# An antibody Fv against a DUF952 domain-containing protein

The starting design is an antibody Fv that sits on a short helix and neighbouring loops of its target, a DUF952 domain-containing protein. All structures and binding effects described here are inferred by computation, not observed in experiments.

Target: MLIFKIFRRSEWDDFRRAGATAGAPVDLADGYIHFSTAAQVAETAAKHFTAESDLVLVAIDPDRAGPDLKWEPSRGEQLFPHLYRRLTLDDVVWDKSLPLGATGHIFPEGLW

Starting design: VH: QVQLQESGPGLVKPSETLSLTCTVSGFSITNYLLHWVRQAPGKGLEWLGVISLKMGEFYNTPFTSRLTISVDTSKNQFSLKLSSVTAADTAVYYCARQEKRGIDHWGQGTLVTVSS VL: EIVLTQSPDFQSVTPKEKVTITCRASQSVSSYLHWYQQKPDQSPKLLIKHASTLESGIPSRFSGSGSGTDFTLTINSLEAEDAATYYCQQQYSYPSTFGQGTKLEIK

H: and L: mark the binder's heavy and light chains, and unprefixed residues belong to the target. Numbering is sequential along each chain.

Along the helix, L:Tyr32, L:Tyr92 and L:Tyr94 cover Pro25, Val26, Leu28 and Ala29. H:Gln98 hydrogen-bonds to the Ala29 backbone, while H:Arg101 and L:Tyr32 engage Asp30. Nearby, H:Leu33 rests on Gly31, and H:Met55 lies among Ala22, Leu28, Gly31, Tyr32 and Arg85. H:Lys54 pairs with Asp68, and H:Lys100 with Glu72.

## Asp30 and the other acidic sites

Trial 1 makes the change L:Tyr32Arg in CDR-L1, and the modelled interface improves. The hydrogen bond to Asp30 becomes a salt bridge, and packing on Val26 remains. H:Arg101 also gains a hydrogen bond to Tyr32. Charge pairing probably outweighs the contacts that L:Tyr92 and L:Tyr94 lose along the helix. This variant becomes the running best.

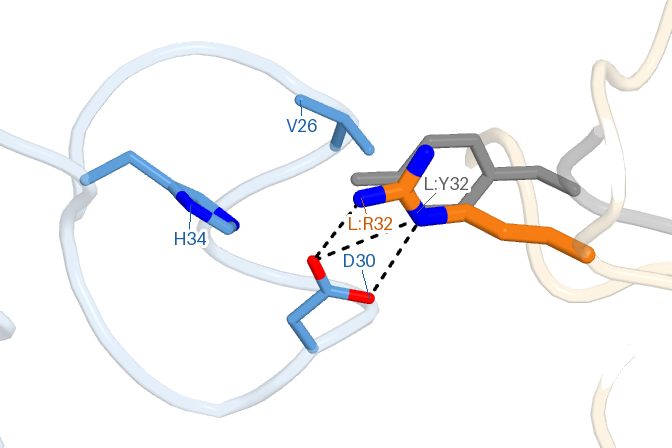
L:Tyr32Arg, with the old side chain in gray, the new one in orange, and target Val26, Asp30 and His34 in blue. The close-ups each come from a single predicted structure, whose polar contacts are dashed; the discussion ignores those that don't recur across predictions.

Trial 2 combines H:Lys54Tyr, H:Gln98Trp and H:Lys100Met, and is predicted to bind much more weakly. No reliable placement emerges. The changes remove the charges facing Asp68 and Glu72 and put a bulky ring where an amide met the Ala29 backbone, so any could be responsible.

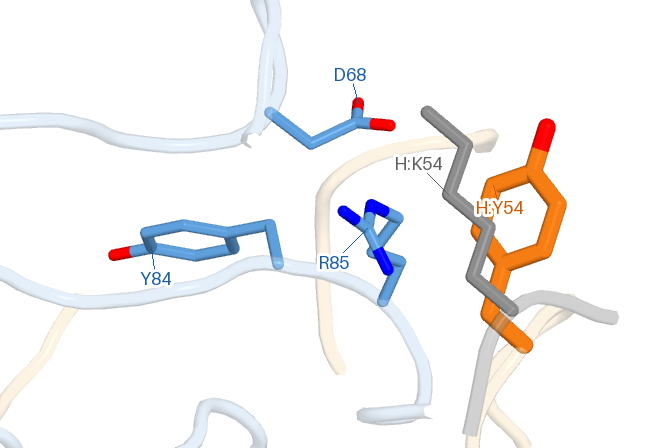
H:Lys54Tyr beside target Asp68, Tyr84 and Arg85.

With H:Arg101Pro, L:Ser30Leu and L:Gln91Ser, trial 3 is predicted to bind more tightly, and all three are carried forward. Proline in CDR-H3 rests against Asp30, giving up arginine's salt bridge there and its hydrogen bond to Tyr32. Neither light-chain position makes much contact before or after. L:Tyr92 regains Val26, while H:Met55 loses a backbone hydrogen bond to Arg86. With L:Arg32 already paired to Asp30, a second arginine may be dispensable, though no single change can be credited.

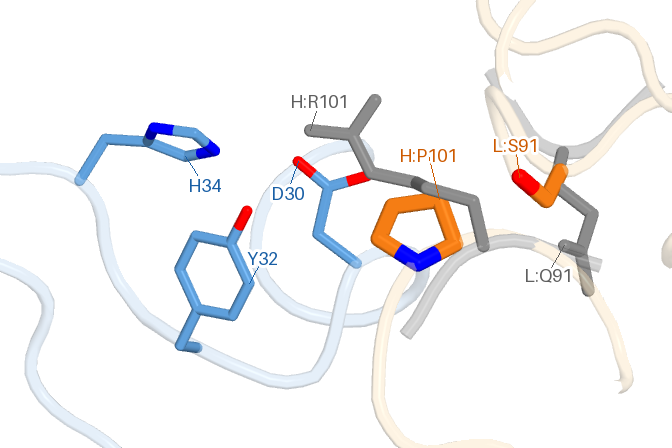
H:Arg101Pro and L:Gln91Ser with target Asp30, Tyr32 and His34.

## The end of the helix and its surroundings

Trial 4 introduces H:Ile29Leu, H:Leu33Val and L:Tyr94Leu; predicted binding is about the same, and the running best stands. Leucine covers Leu28 and Ala29 as tyrosine did, suggesting that this patch accepts aliphatic as well as aromatic packing. The shorter H:Val33 only grazes Gly31, and H:Leu29 stays clear of the target. H:Lys54 and H:Met55 extend their packing, but L:Tyr92 leaves Val26.

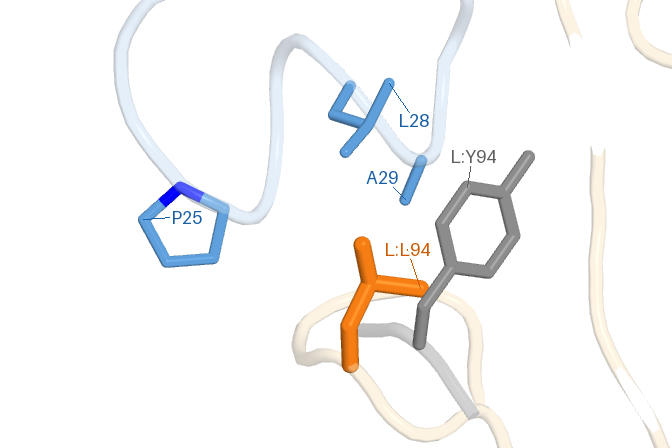
L:Tyr94Leu beside target Pro25, Leu28 and Ala29.

In trial 5, with H:Phe58Arg, H:Gln98Ile and L:Ser93Asp, the modelled interface deteriorates sharply. Isoleucine cannot reproduce glutamine's hydrogen bonds to the backbone of Ala29 and Asp30. Further along CDR-H3, H:Lys100 loses Glu72 and Tyr84, and H:Pro101 leaves Asp30. New packing, including H:Arg58 on Leu28 and L:Asp93 on Pro25, apparently cannot compensate for this loop's disengagement.

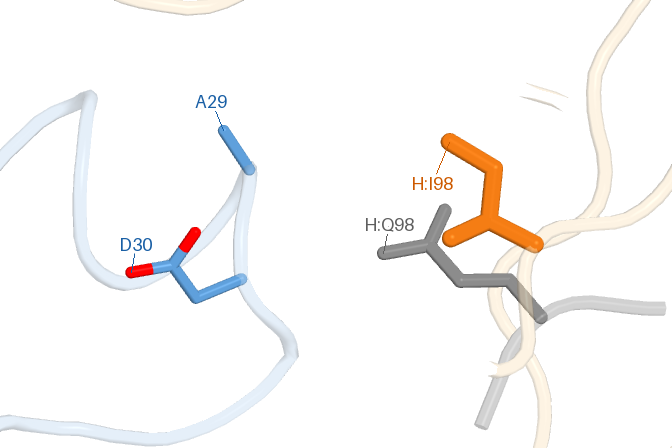
H:Gln98Ile beside target Ala29 and Asp30.

Trial 6 makes H:Ser52Asn, H:Glu57Asp and L:Ser91Gln, and is predicted to bind more weakly. Neither CDR-H2 position has a lasting contact before or after. The restored glutamine brushes Ala29, where serine brushed Asp30 too, and H:Met55 gains Ile33. These small shifts do not explain the decline.

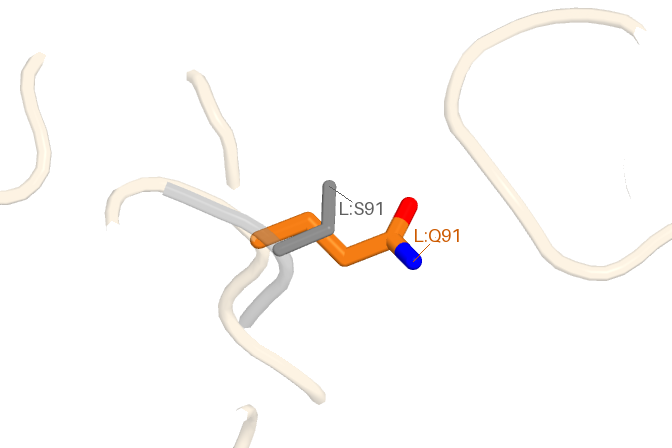
L:Ser91Gln, with no target residue close enough to be drawn.

Trial 7 brings together H:Lys100Ile, H:Pro101Ala and L:Arg32Trp, and the modelled interface deteriorates severely. The Fv's position becomes uncertain. Nonpolar side chains replace the partners of both Glu72 and Asp30, a plausible cause, although the loss of proline's packing may contribute.

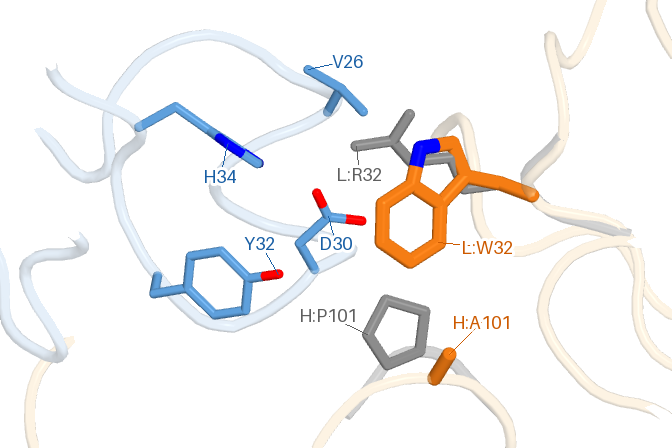
L:Arg32Trp and H:Pro101Ala laid onto the earlier design's pose, with target Val26, Asp30, Tyr32 and His34.

## The heavy-chain edge near Leu28 and Gly31

H:Glu57Thr, alone in trial 8, leaves predicted binding essentially unchanged and is not kept. Neither side chain holds a target contact, so the charge here seems to matter little.

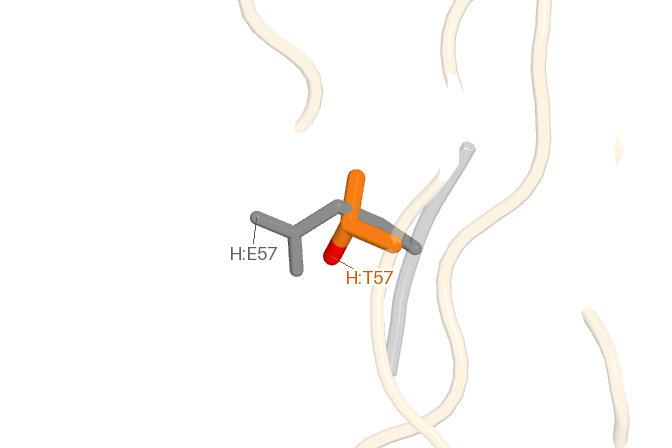
H:Glu57Thr, with no target residue near enough to appear.

Trial 9 combines H:Leu33Ser, H:Ser52Asn and L:Leu33Val; the modelled interface improves, giving a new running best. Leucine's packing on Gly31 gives way to glancing contacts from H:Ser33 and H:Asn52, while L:Val33 remains away from the target. H:Met55 gains Ile33, and L:Tyr94 recovers its hydrogen bond to the Ala29 backbone. Less bulk near Gly31 may let neighbouring loops settle, but the contributions cannot be separated, and H:Ser52Asn also appears in the unfavorable trial 6.

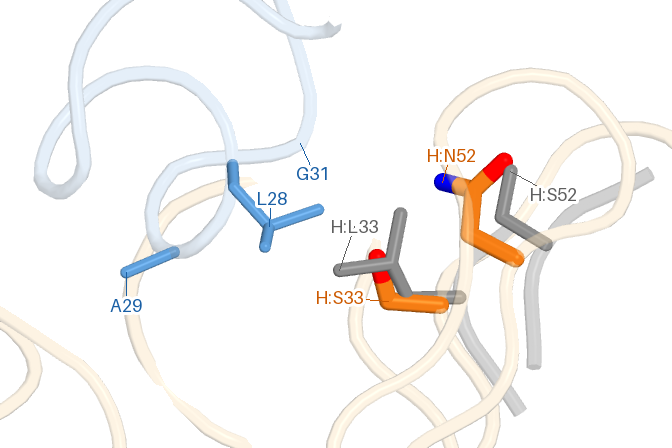
H:Leu33Ser and H:Ser52Asn with target Leu28, Ala29 and Gly31.

With H:Phe58Tyr in trial 10, the modelled interface holds level, and phenylalanine stays. Either ring merely skims Leu28, and the added hydroxyl finds no target partner.

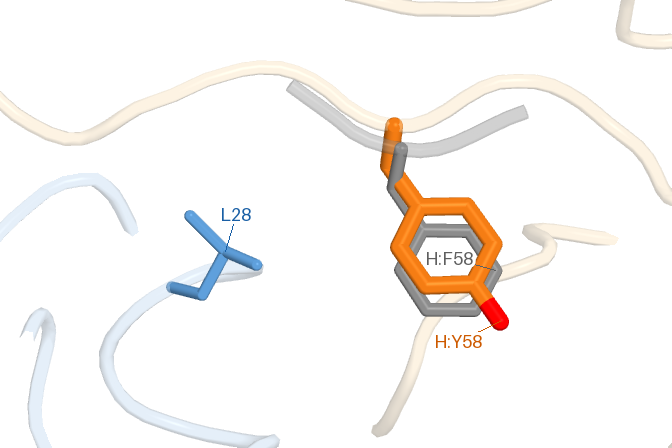
H:Phe58Tyr beside target Leu28.

## CDR-H3 and the CDR-H2 packing site

Trial 11, carrying H:Lys100Tyr, L:Ser31Gln and L:Arg32Val, is predicted to bind far more weakly. It yields no dependable pose. L:Ser31 has no stable contact to lose, but the other changes remove the cations paired with Glu72 and Asp30. As in trial 7, this points to the salt bridges without separating their roles.

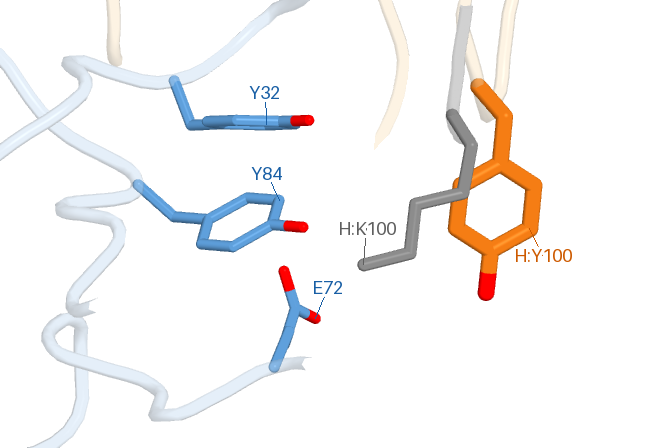
H:Lys100Tyr with target Tyr32, Glu72 and Tyr84.

Trial 12 introduces H:Ser33Phe, H:Gln98Phe and L:Ser91Tyr, and the modelled interface deteriorates greatly. The complex again lacks a trustworthy arrangement. Aromatic rings replace smaller polar groups around Ala29, Asp30 and Gly31, probably crowding the end of the helix as well as removing glutamine's hydrogen bonds.

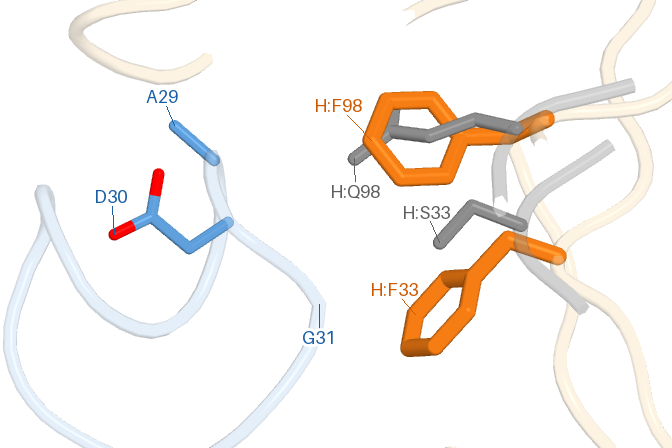
H:Gln98Phe and H:Ser33Phe with target Ala29, Asp30 and Gly31.

After the single change H:Met55Leu in trial 13, the Fv is predicted to bind more weakly. Leucine keeps Ala22, Gly31, Ile33 and Arg85 but loses Leu28 and Tyr32, and L:Tyr94 loses its hydrogen bond to Ala29. A backbone hydrogen bond to Arg86 and packing of H:Lys54 on Tyr84 do not compensate. Methionine's longer, unbranched chain probably fits this site more fully.

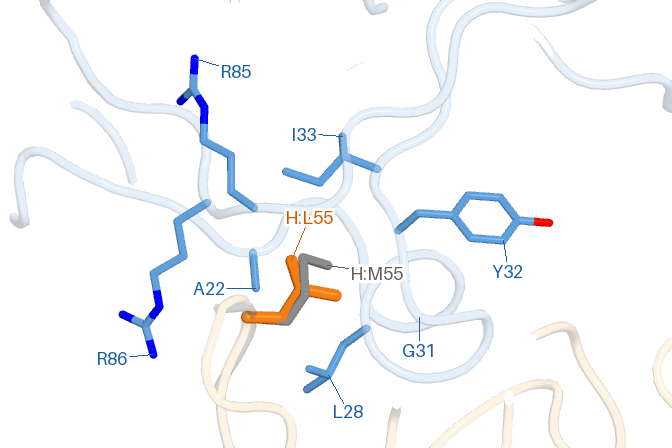
H:Met55Leu among target Ala22, Leu28, Gly31, Tyr32, Ile33, Arg85 and Arg86.

## The light chain over Val26 and Asp30

Trial 14 makes the reversion L:Arg32Tyr, and the modelled interface deteriorates steeply. Tyrosine still lies against Val26 and hydrogen-bonds to Asp30, but cannot form a salt bridge. The effect exceeds that in trial 1, perhaps because H:Arg101 is no longer there to pair with Asp30.

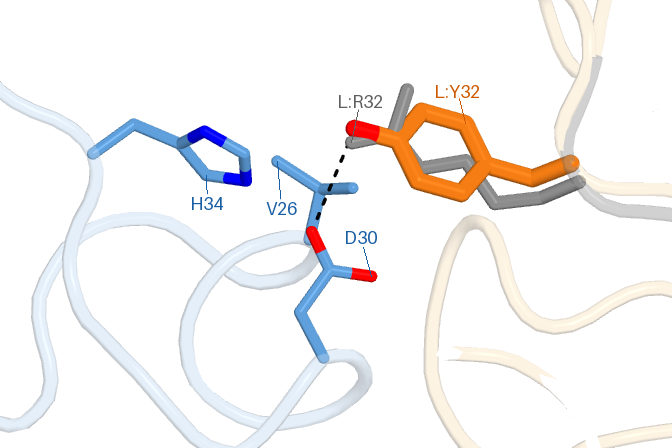
L:Arg32Tyr with target Val26, Asp30 and His34.

Trial 15 joins L:Arg32Tyr with L:His50Asp and L:Ser52Trp, and is predicted to bind much more weakly. Tyrosine contacts Val26, Asp30 and Arg75. In CDR-L2, L:Asp50 forms a new salt bridge to Arg75, while L:Trp52 finds no steady partner. The new charge pair apparently cannot replace the one lost at Asp30.

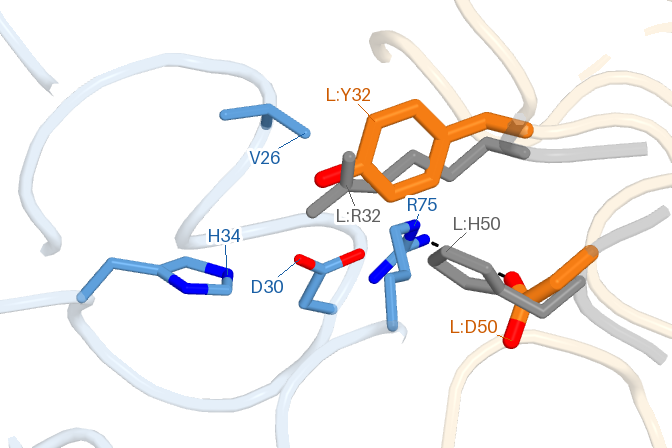
L:Arg32Tyr and L:His50Asp with target Val26, Asp30, His34 and Arg75.

With H:Pro101Asn, L:Ser31Gly and L:Tyr92Asp in trial 16, the modelled interface deteriorates. Asparagine loses proline's contact with Asp30, and H:Lys100 loses its hydrogen bond to Tyr84. Aspartate only brushes the nonpolar Val26 that tyrosine covered, and glycine, like serine, stays off the target. Lost packing at either site could account for the result.

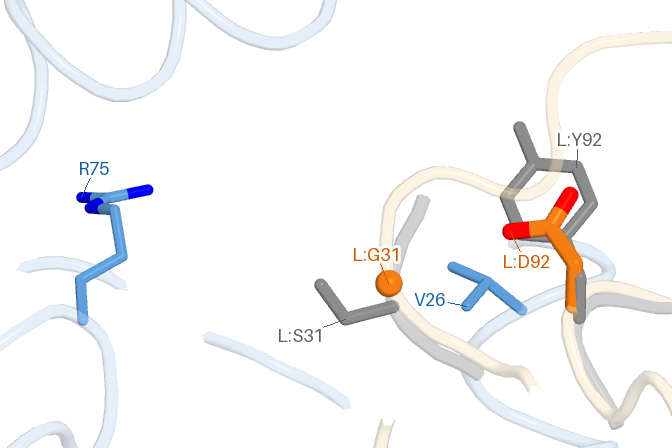
L:Tyr92Asp and L:Ser31Gly with target Val26 and Arg75.

## The interface as a whole

The best design overall comes from trial 9 and is predicted to bind far more tightly than the start, with a confidently modelled interface. It carries H:Leu33Ser, H:Ser52Asn, H:Arg101Pro, L:Ser30Leu, L:Tyr32Arg, L:Leu33Val and L:Gln91Ser.

Final design: VH: QVQLQESGPGLVKPSETLSLTCTVSGFSITNYSLHWVRQAPGKGLEWLGVINLKMGEFYNTPFTSRLTISVDTSKNQFSLKLSSVTAADTAVYYCARQEKPGIDHWGQGTLVTVSS VL: EIVLTQSPDFQSVTPKEKVTITCRASQSVLSRVHWYQQKPDQSPKLLIKHASTLESGIPSRFSGSGSGTDFTLTINSLEAEDAATYYCQQSYSYPSTFGQGTKLEIK

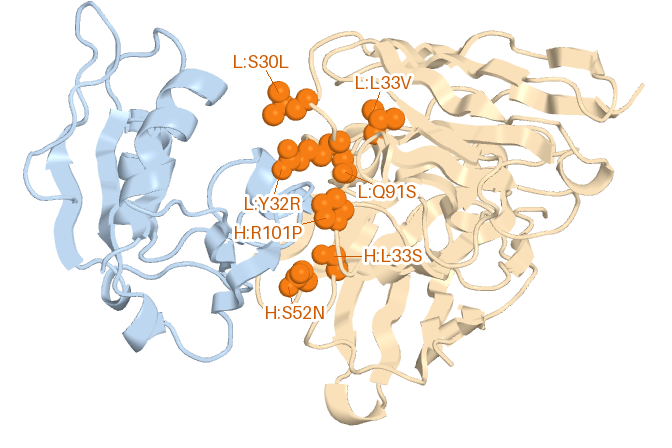
The final complex, with the target in pale blue, the binder in pale orange, and side chains that differ from the start as orange spheres.

The predictions favor a positive partner for each acidic site. The evidence is clearest for L:Arg32 at Asp30; H:Lys100 at Glu72 and H:Lys54 at Asp68 are tested only in combined changes. They also favor a slender hydrogen-bond donor, H:Gln98, against the backbone of Ala29 and Asp30, and the flexible, nonpolar H:Met55 reaching Leu28 and Tyr32. H:Pro101, L:Tyr92 and L:Tyr94 complete the packing along the helix, while H:Glu57 and H:Phe58 tolerate the single changes tried. The predictions argue against neutralizing the paired charges, replacing the methionine with leucine, or crowding the end of the helix with aromatic rings.